# Substitutions at the interface of a nanobody and a response regulatory domain

Target, a response regulatory domain-containing protein from Sphingobacterium: MHQHTLIVDDNRLNHFILDFLLRNSNSEIQPISYYNGFEVIEKLKQSDGPQEKFLIFLDINMPVINGWQVLEFIEESDLLENIKVIILTSEVTPQIKNRAFSYNSVINFVEKPINKEKIMELIDCE

Starting binder, a 120-residue nanobody (VHH): QVQLQESGGGLVQAGGSLRLSCAASGSIYRILAMGWYRQAPGKEREQVAGISSGGEIKYADSVKGRFTISRDNDTVYLQMNSLKPEDTAVYYCAAYVILDRRTGLRDLYWGQGTQVTVSS

A model of the two together, with the target as the first chain:
Amino acid sequence: MHQHTLIVDDNRLNHFILDFLLRNSNSEIQPISYYNGFEVIEKLKQSDGPQEKFLIFLDINMPVINGWQVLEFIEESDLLENIKVIILTSEVTPQIKNRAFSYNSVINFVEKPINKEKIMELIDCE
Amino acid sequence: QVQLQESGGGLVQAGGSLRLSCAASGSIYRILAMGWYRQAPGKEREQVAGISSGGEIKYADSVKGRFTISRDNDTVYLQMNSLKPEDTAVYYCAAYVILDRRTGLRDLYWGQGTQVTVSS
């Protein structure tokens, strides 16, 4: 059983920050960066079924294919049970939070900017 | 069931222009987004440009101001101006579609690619 940690955000600074925090929280975590919805959907389609599990840190606000559209893909995917999503957003309203948790893959909803304490909490939760 | 066919590639001198097109065909309920990627020999495939069904557009930094993406129904275009040797690559069209309205089934499709070669 292999777990892949993916970072999906169109902003390269967010990748640098989150990658740093994840690696410093657990040296065995080697995040893979995707900068748009096309890339992450392609990666998920190429999955080798039940032997691969994914933890995805997903930005909602991406151009062209946004995070909601990525969540819709996951919801209808045969991989739904193998994919867990942590949403990162600068918008924290009850409406957005309720929508996020309506997707079965979503396990947490986190306001940007994220810090080390929050990362430790998220990755220690099994 | 869904096929993407690129055309318009070729050999051009630096500073020149090319226009790529890609037509989507097959059993498609709705195209949510289309885009262009490229891959040079020995390099990873990279995004060039994307356009959503709502008209939102994104370009790679390396092509901003030189390339223009547009869409007409099931066909996406890439106008490439001021071409440079580093633009030499196989260009691939991609489409993210809803296949079936009833089920909401979605999938991502790629074309076979078209070669663009920019000589100095």

The site combines helical target residues (F38, E39, I41, E42, K45, Q69, E72, F73, E76) with loop residues (N36, P63, V64, I65). In the starting design, binder residues A33, Y37, A94, Y96 and L108 cover a hydrophobic patch formed by target F38, I41, I65 and F73. CDR2 lies against target P63 and V64, CDR3 forms salt bridges with K45 and E72, and the framework hydrogen-bonds to N36 and E42.

All structures and binding effects described here, however plausible, are computed rather than measured. Numbering is sequential along each chain and follows no antibody scheme. Substitutions are always in the binder, and each variant is compared with its parent, the best design up to that point.

## The CDR3 salt bridges and the CDR2 face

R106N with D107E is predicted to impair binding severely. In the parent, R106 pairs with target E72 and D107 with target K45, whereas the variant cannot be placed reliably. Asparagine lacks arginine's charge and reach, and glutamate moves the acid outward, so either could disturb a salt bridge.

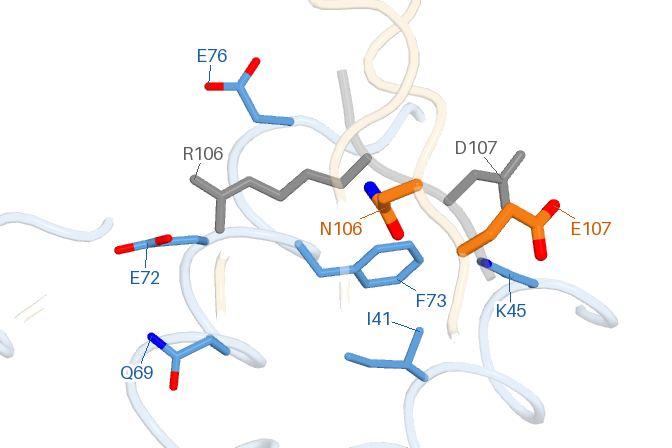
R106N and D107E near target K45, E72 and E76, with old side chains in gray, new ones in orange and target residues in blue. Each close-up shows one of several predicted models, with close polar atoms joined by dashes; the text goes by what most predictions agree on, which may be fewer bonds.

It would seem that G50F with I51W leaves predicted affinity far lower. Both original residues only graze target V64, and the variant has no well-defined binding mode. Light contact need not mean spare room, and two large rings may crowd the interface or distort CDR2.

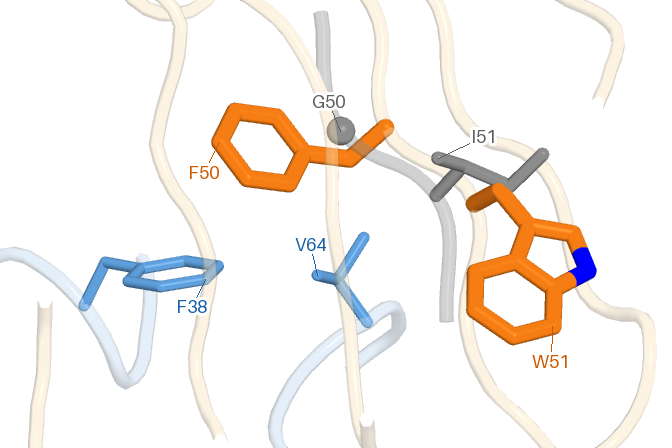
G50F and I51W beside target F38 and V64.

The modelled affinity of the E56Y/L108Y variant comes out far behind the parent's. Binder E56 rests on target P63 and hydrogen-bonds to the V64 backbone, while L108 nestles against target F38, I41 and E42. With two tyrosines, no dependable complex emerges, perhaps because the hydrogen bond is lost or a ring fits poorly in leucine's place.

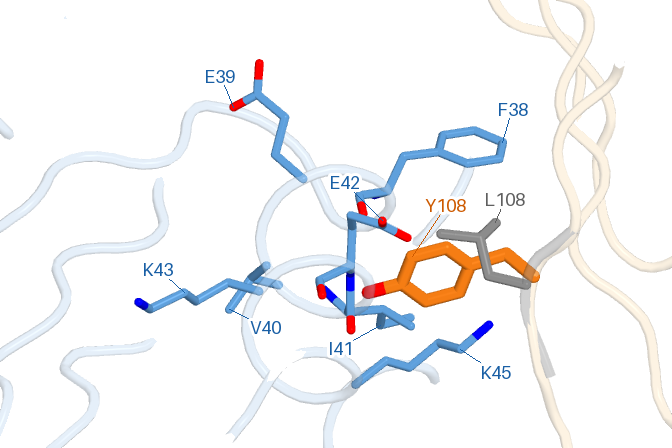
L108Y, overlaid on the parent's pose, with target F38, I41, E42 and K45.

Within the binder, the R106I and D107Q changes sharply decrease computed affinity. Both replacements are neutral, so neither can keep the salt bridges to target E72 and K45. Lost charge pairing is a reasonable explanation, although the variant's position is too uncertain to confirm it.

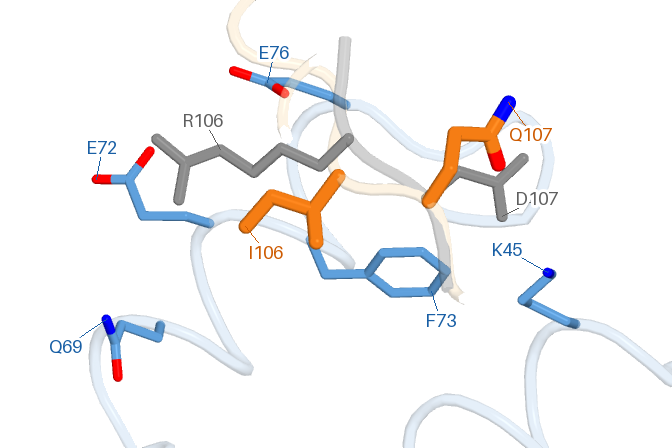
R106I and D107Q, overlaid on the parent's pose, with target K45, E72 and E76.

For E56Q, G104S and L108F together, the prediction is a large impairment. The substitutions remove the acid beside target P63 and V64, replace a flexible glycine that skims target E76, and again put a ring at position 108. The new contacts are unresolved, but the two aromatic replacements hint that the surface around target F38 and I41 suits leucine better.

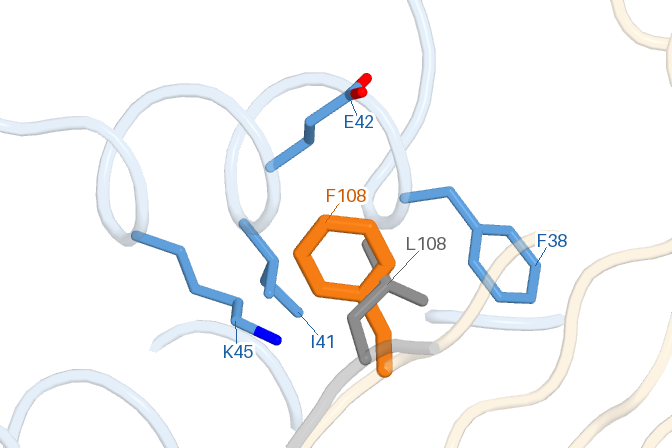
L108F among target F38, I41, E42 and K45.

E56Y, K58M and G104M appear to leave predicted affinity much lower. The parent's E56 and K58 both lean on target P63, with G104 at the fringe near E76. All three become more hydrophobic, yet the variant finds no settled orientation, and their effects cannot be separated.

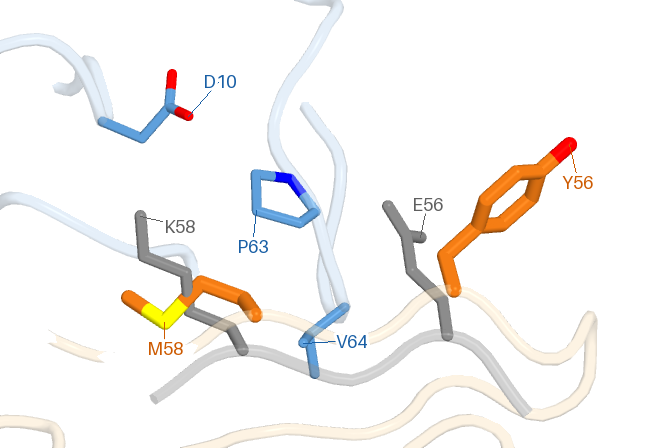
K58M and E56Y near target D10, P63 and V64.

Set against the parent, the G50A/D107Y variant comes out behind in computed affinity. Alanine adds a methyl group where glycine only brushes target V64, and tyrosine removes the charge that pairs with target K45. Either could account for the decline, since the bound arrangement is unclear. The starting design remains the parent.

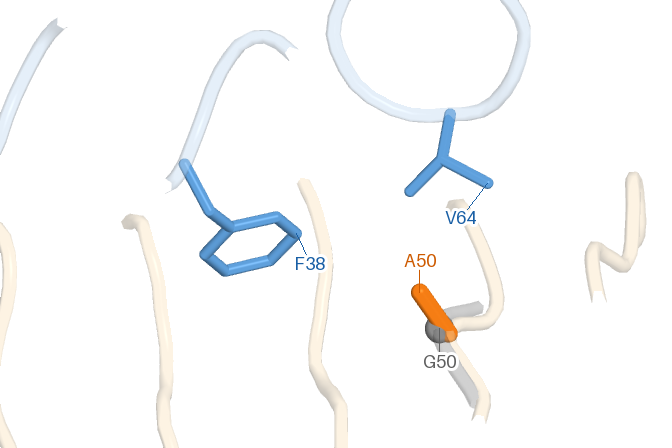
G50A beside target F38 and V64.

## The hydrophobic patch and its charged rim

The Y96L and L105P changes increase predicted affinity, and both are carried forward. L96 keeps the tyrosine's contacts with target I41 and I65 but gives up F73 and a hydrogen bond to the Q69 backbone. P105 lightly touches target E76, where leucine has no steady contact.

Elsewhere, binder R106 gains packing and a backbone hydrogen bond with target E76, and binder R45 forms a salt bridge with E42. Binder A33 loses its contact with target F38, and Q47 and W110 lose their hydrogen bonds to N36 and E42, respectively. Proline may stiffen CDR3 in a useful shape, or leucine may fit the two isoleucines better, but neither substitution is tested alone.

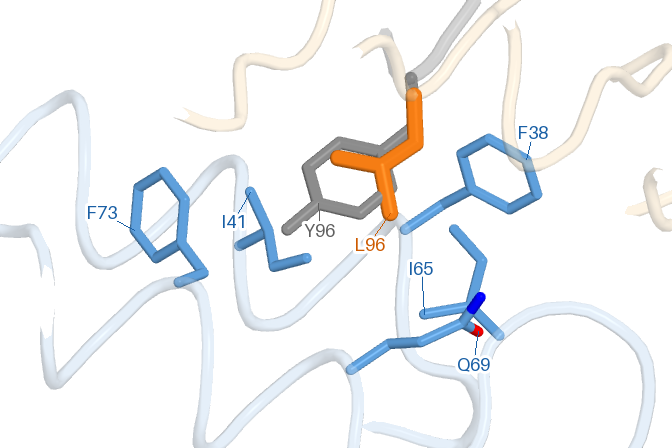
Y96L with target F38, I41, I65, Q69 and F73.

G35F alone gives a large predicted impairment. The parent's glycine makes only glancing contact with target F38, and the variant has no trustworthy placement. The added ring probably competes for space with F38 or with the binder residues around it.

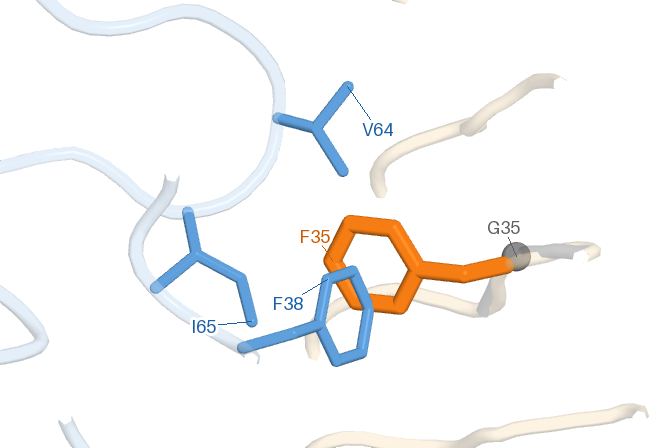
G35F, overlaid on the parent's pose, with target F38, V64 and I65.

It would seem that R106Y with D107G leaves modelled affinity far lower. In this parent, R106 forms salt bridges with both target E72 and E76, while D107 lies against K45 and pairs with its charge. Tyrosine and glycine can supply none of these ion pairs, which may explain why no convincing complex forms.

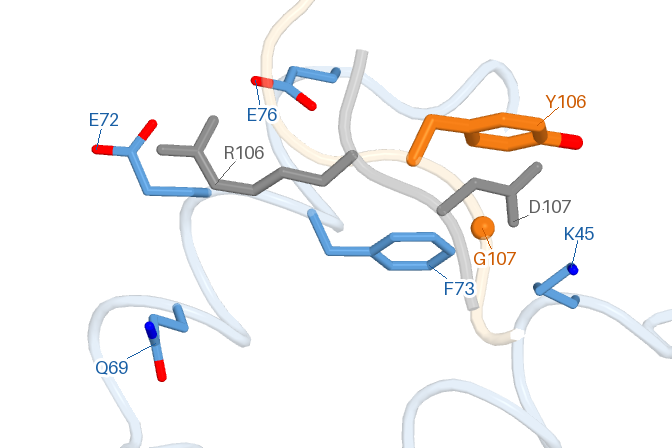
R106Y and D107G, overlaid on the parent's pose, with target K45, E72 and E76.

## CDR1 and CDR2 along the target loop

The expected affinity of the L32P/S52A/E56D variant falls far behind the parent's. Binder L32 grazes target Q69, S52 sits against V64, and E56 reaches the V64 backbone. The variant's geometry is uncertain, but proline could bend CDR1, alanine lacks serine's hydroxyl, and aspartate may be too short for the hydrogen bond.

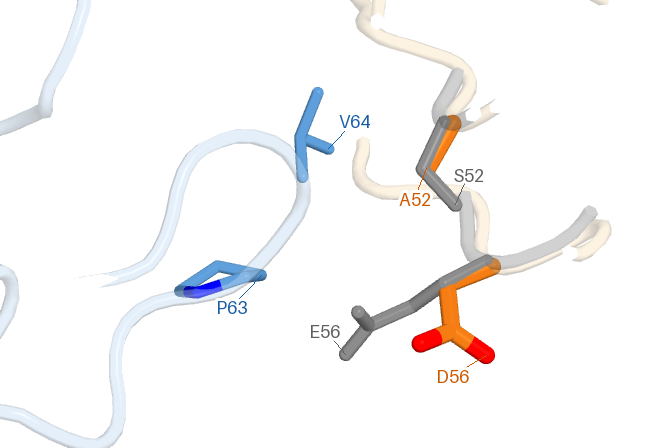
E56D and S52A, overlaid on the parent's pose, with target P63 and V64.

Together, L32R, M34E and D107Y greatly decrease predicted affinity. The parent's L32 has marginal contact with target Q69, as M34 does with F38 and V64, and no clear binding mode survives. Position 34 usually points into a nanobody's core, where a charge would be costly, and D107Y again removes the partner of target K45.

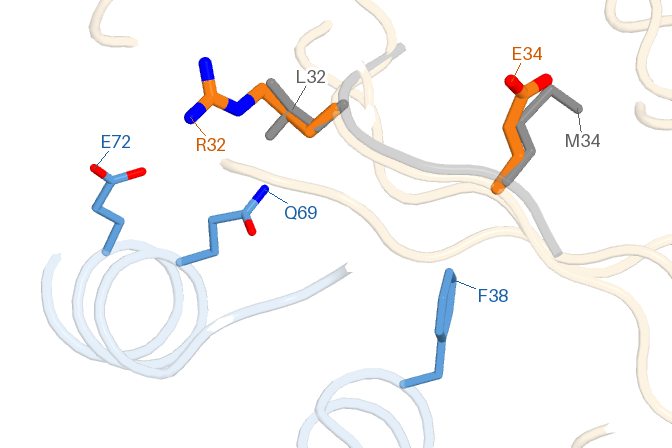
M34E and L32R near target F38, Q69 and E72.

For L32M, G50S and S52R, a large loss of binding is predicted. The parent presents the small G50 and S52 to target V64, with L32 just reaching Q69. The variant cannot be positioned with confidence, possibly because larger side chains hold CDR2 away from the target loop.

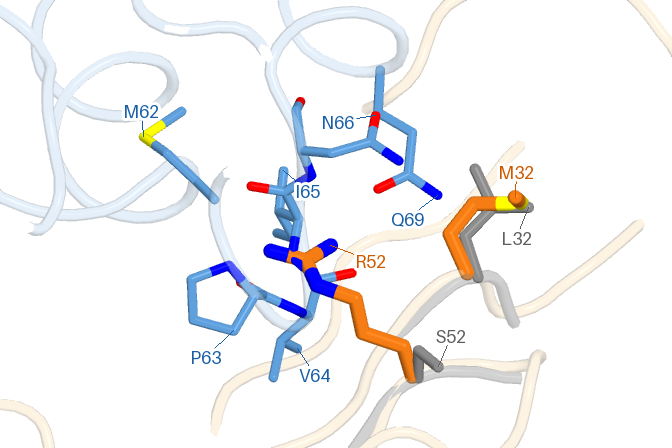
S52R and L32M, overlaid on the parent's pose, with target P63, V64, I65 and Q69.

S52M, K58N and G104H seem to leave computed affinity much lower. The original residues meet target V64, P63 and, faintly, E76, while their replacements have no reliable contacts. Added bulk at 52 or 104 is a possible cause, though the change at 58 cannot be excluded.

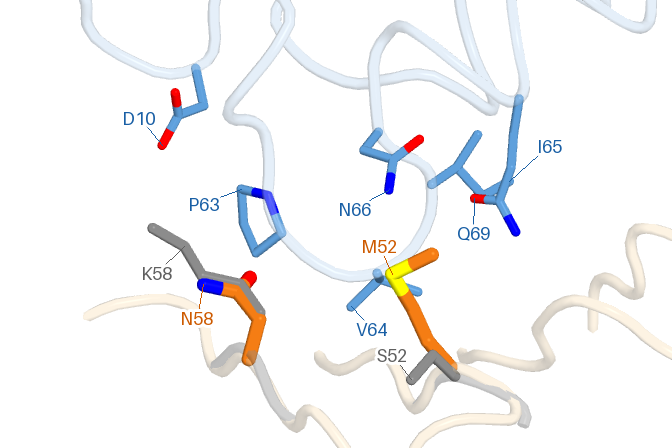
K58N and S52M, overlaid on the parent's pose, with target D10, P63 and V64.

## Around target F38 and P63

The predicted affinity of the A94V variant comes out ahead, and it becomes the parent. Like alanine, valine contacts target F38, and its two extra methyl groups plausibly fill the space beside the ring more fully. Binder A33 regains F38, Q47 recovers its hydrogen bond to target N36, and Y37 now meets target E39, while the salt bridge from binder R45 to E42 is lost. Because the substitution is made alone, the gain can be assigned to it.

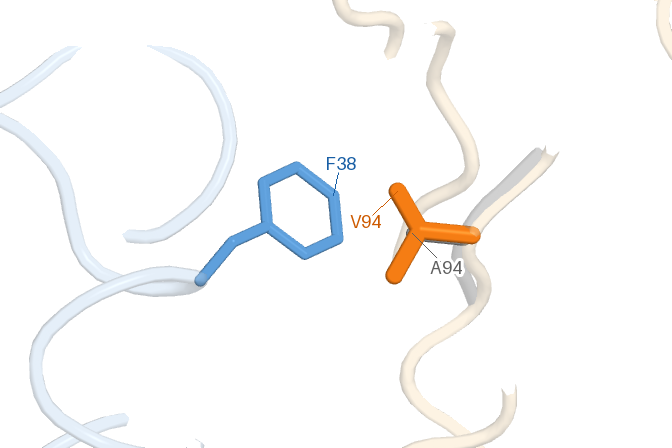
A94V beside target F38.

Within the binder, I57V, K58D and D100S increase modelled affinity, and all are kept. Position 57 still only skims target V64, position 58 still rests on P63, and position 100 has no steady contact before or after. The contacts do not explain the gain, although they show that lysine is not required at 58.

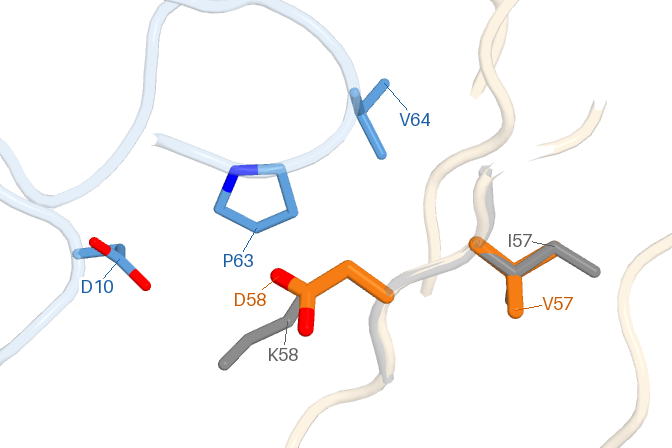
K58D and I57V near target D10, P63 and V64.

## The resulting interface

The best design carries I57V, K58D, A94V, Y96L, D100S and L105P. It is predicted to bind far better than the starting design, with moderate confidence in the modelled interface.

Final sequence: QVQLQESGGGLVQAGGSLRLSCAASGSIYRILAMGWYRQAPGKEREQVAGISSGGEVDYADSVKGRFTISRDNDTVYLQMNSLKPEDTAVYYCVALVILSRRTGPRDLYWGQGTQVTVSS

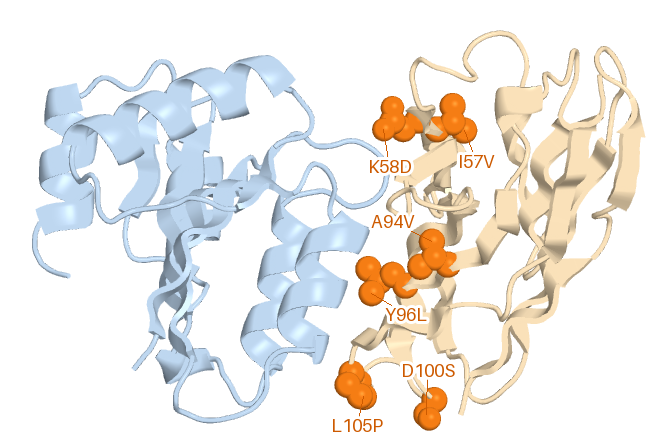
The final complex, with the target in pale blue, the binder in pale orange and side chains that differ from the start as orange spheres.

The predictions favor modestly sized aliphatic side chains over target F38, I41 and I65, supplied by binder A33, V94, L96 and L108. At the rim they favor complementary charges, with R106 facing target E72 and E76 and D107 facing K45, in a loop that accepts proline at 105. Along target P63 and V64, the favored arrangement has a small S52, a glutamate at 56 that reaches the backbone, and an aspartate at 58. Binder Y37, Q47 and W110, never varied, add hydrogen bonds to target N36, E39 and E42.

The predictions argue most directly against a bulky ring at binder G35. They also disfavor variants that enlarge G50, S52 or G104, replace L32 or E56, put an aromatic residue at 108, or remove the charges at 106 and 107, although these cautions rest on combined substitutions.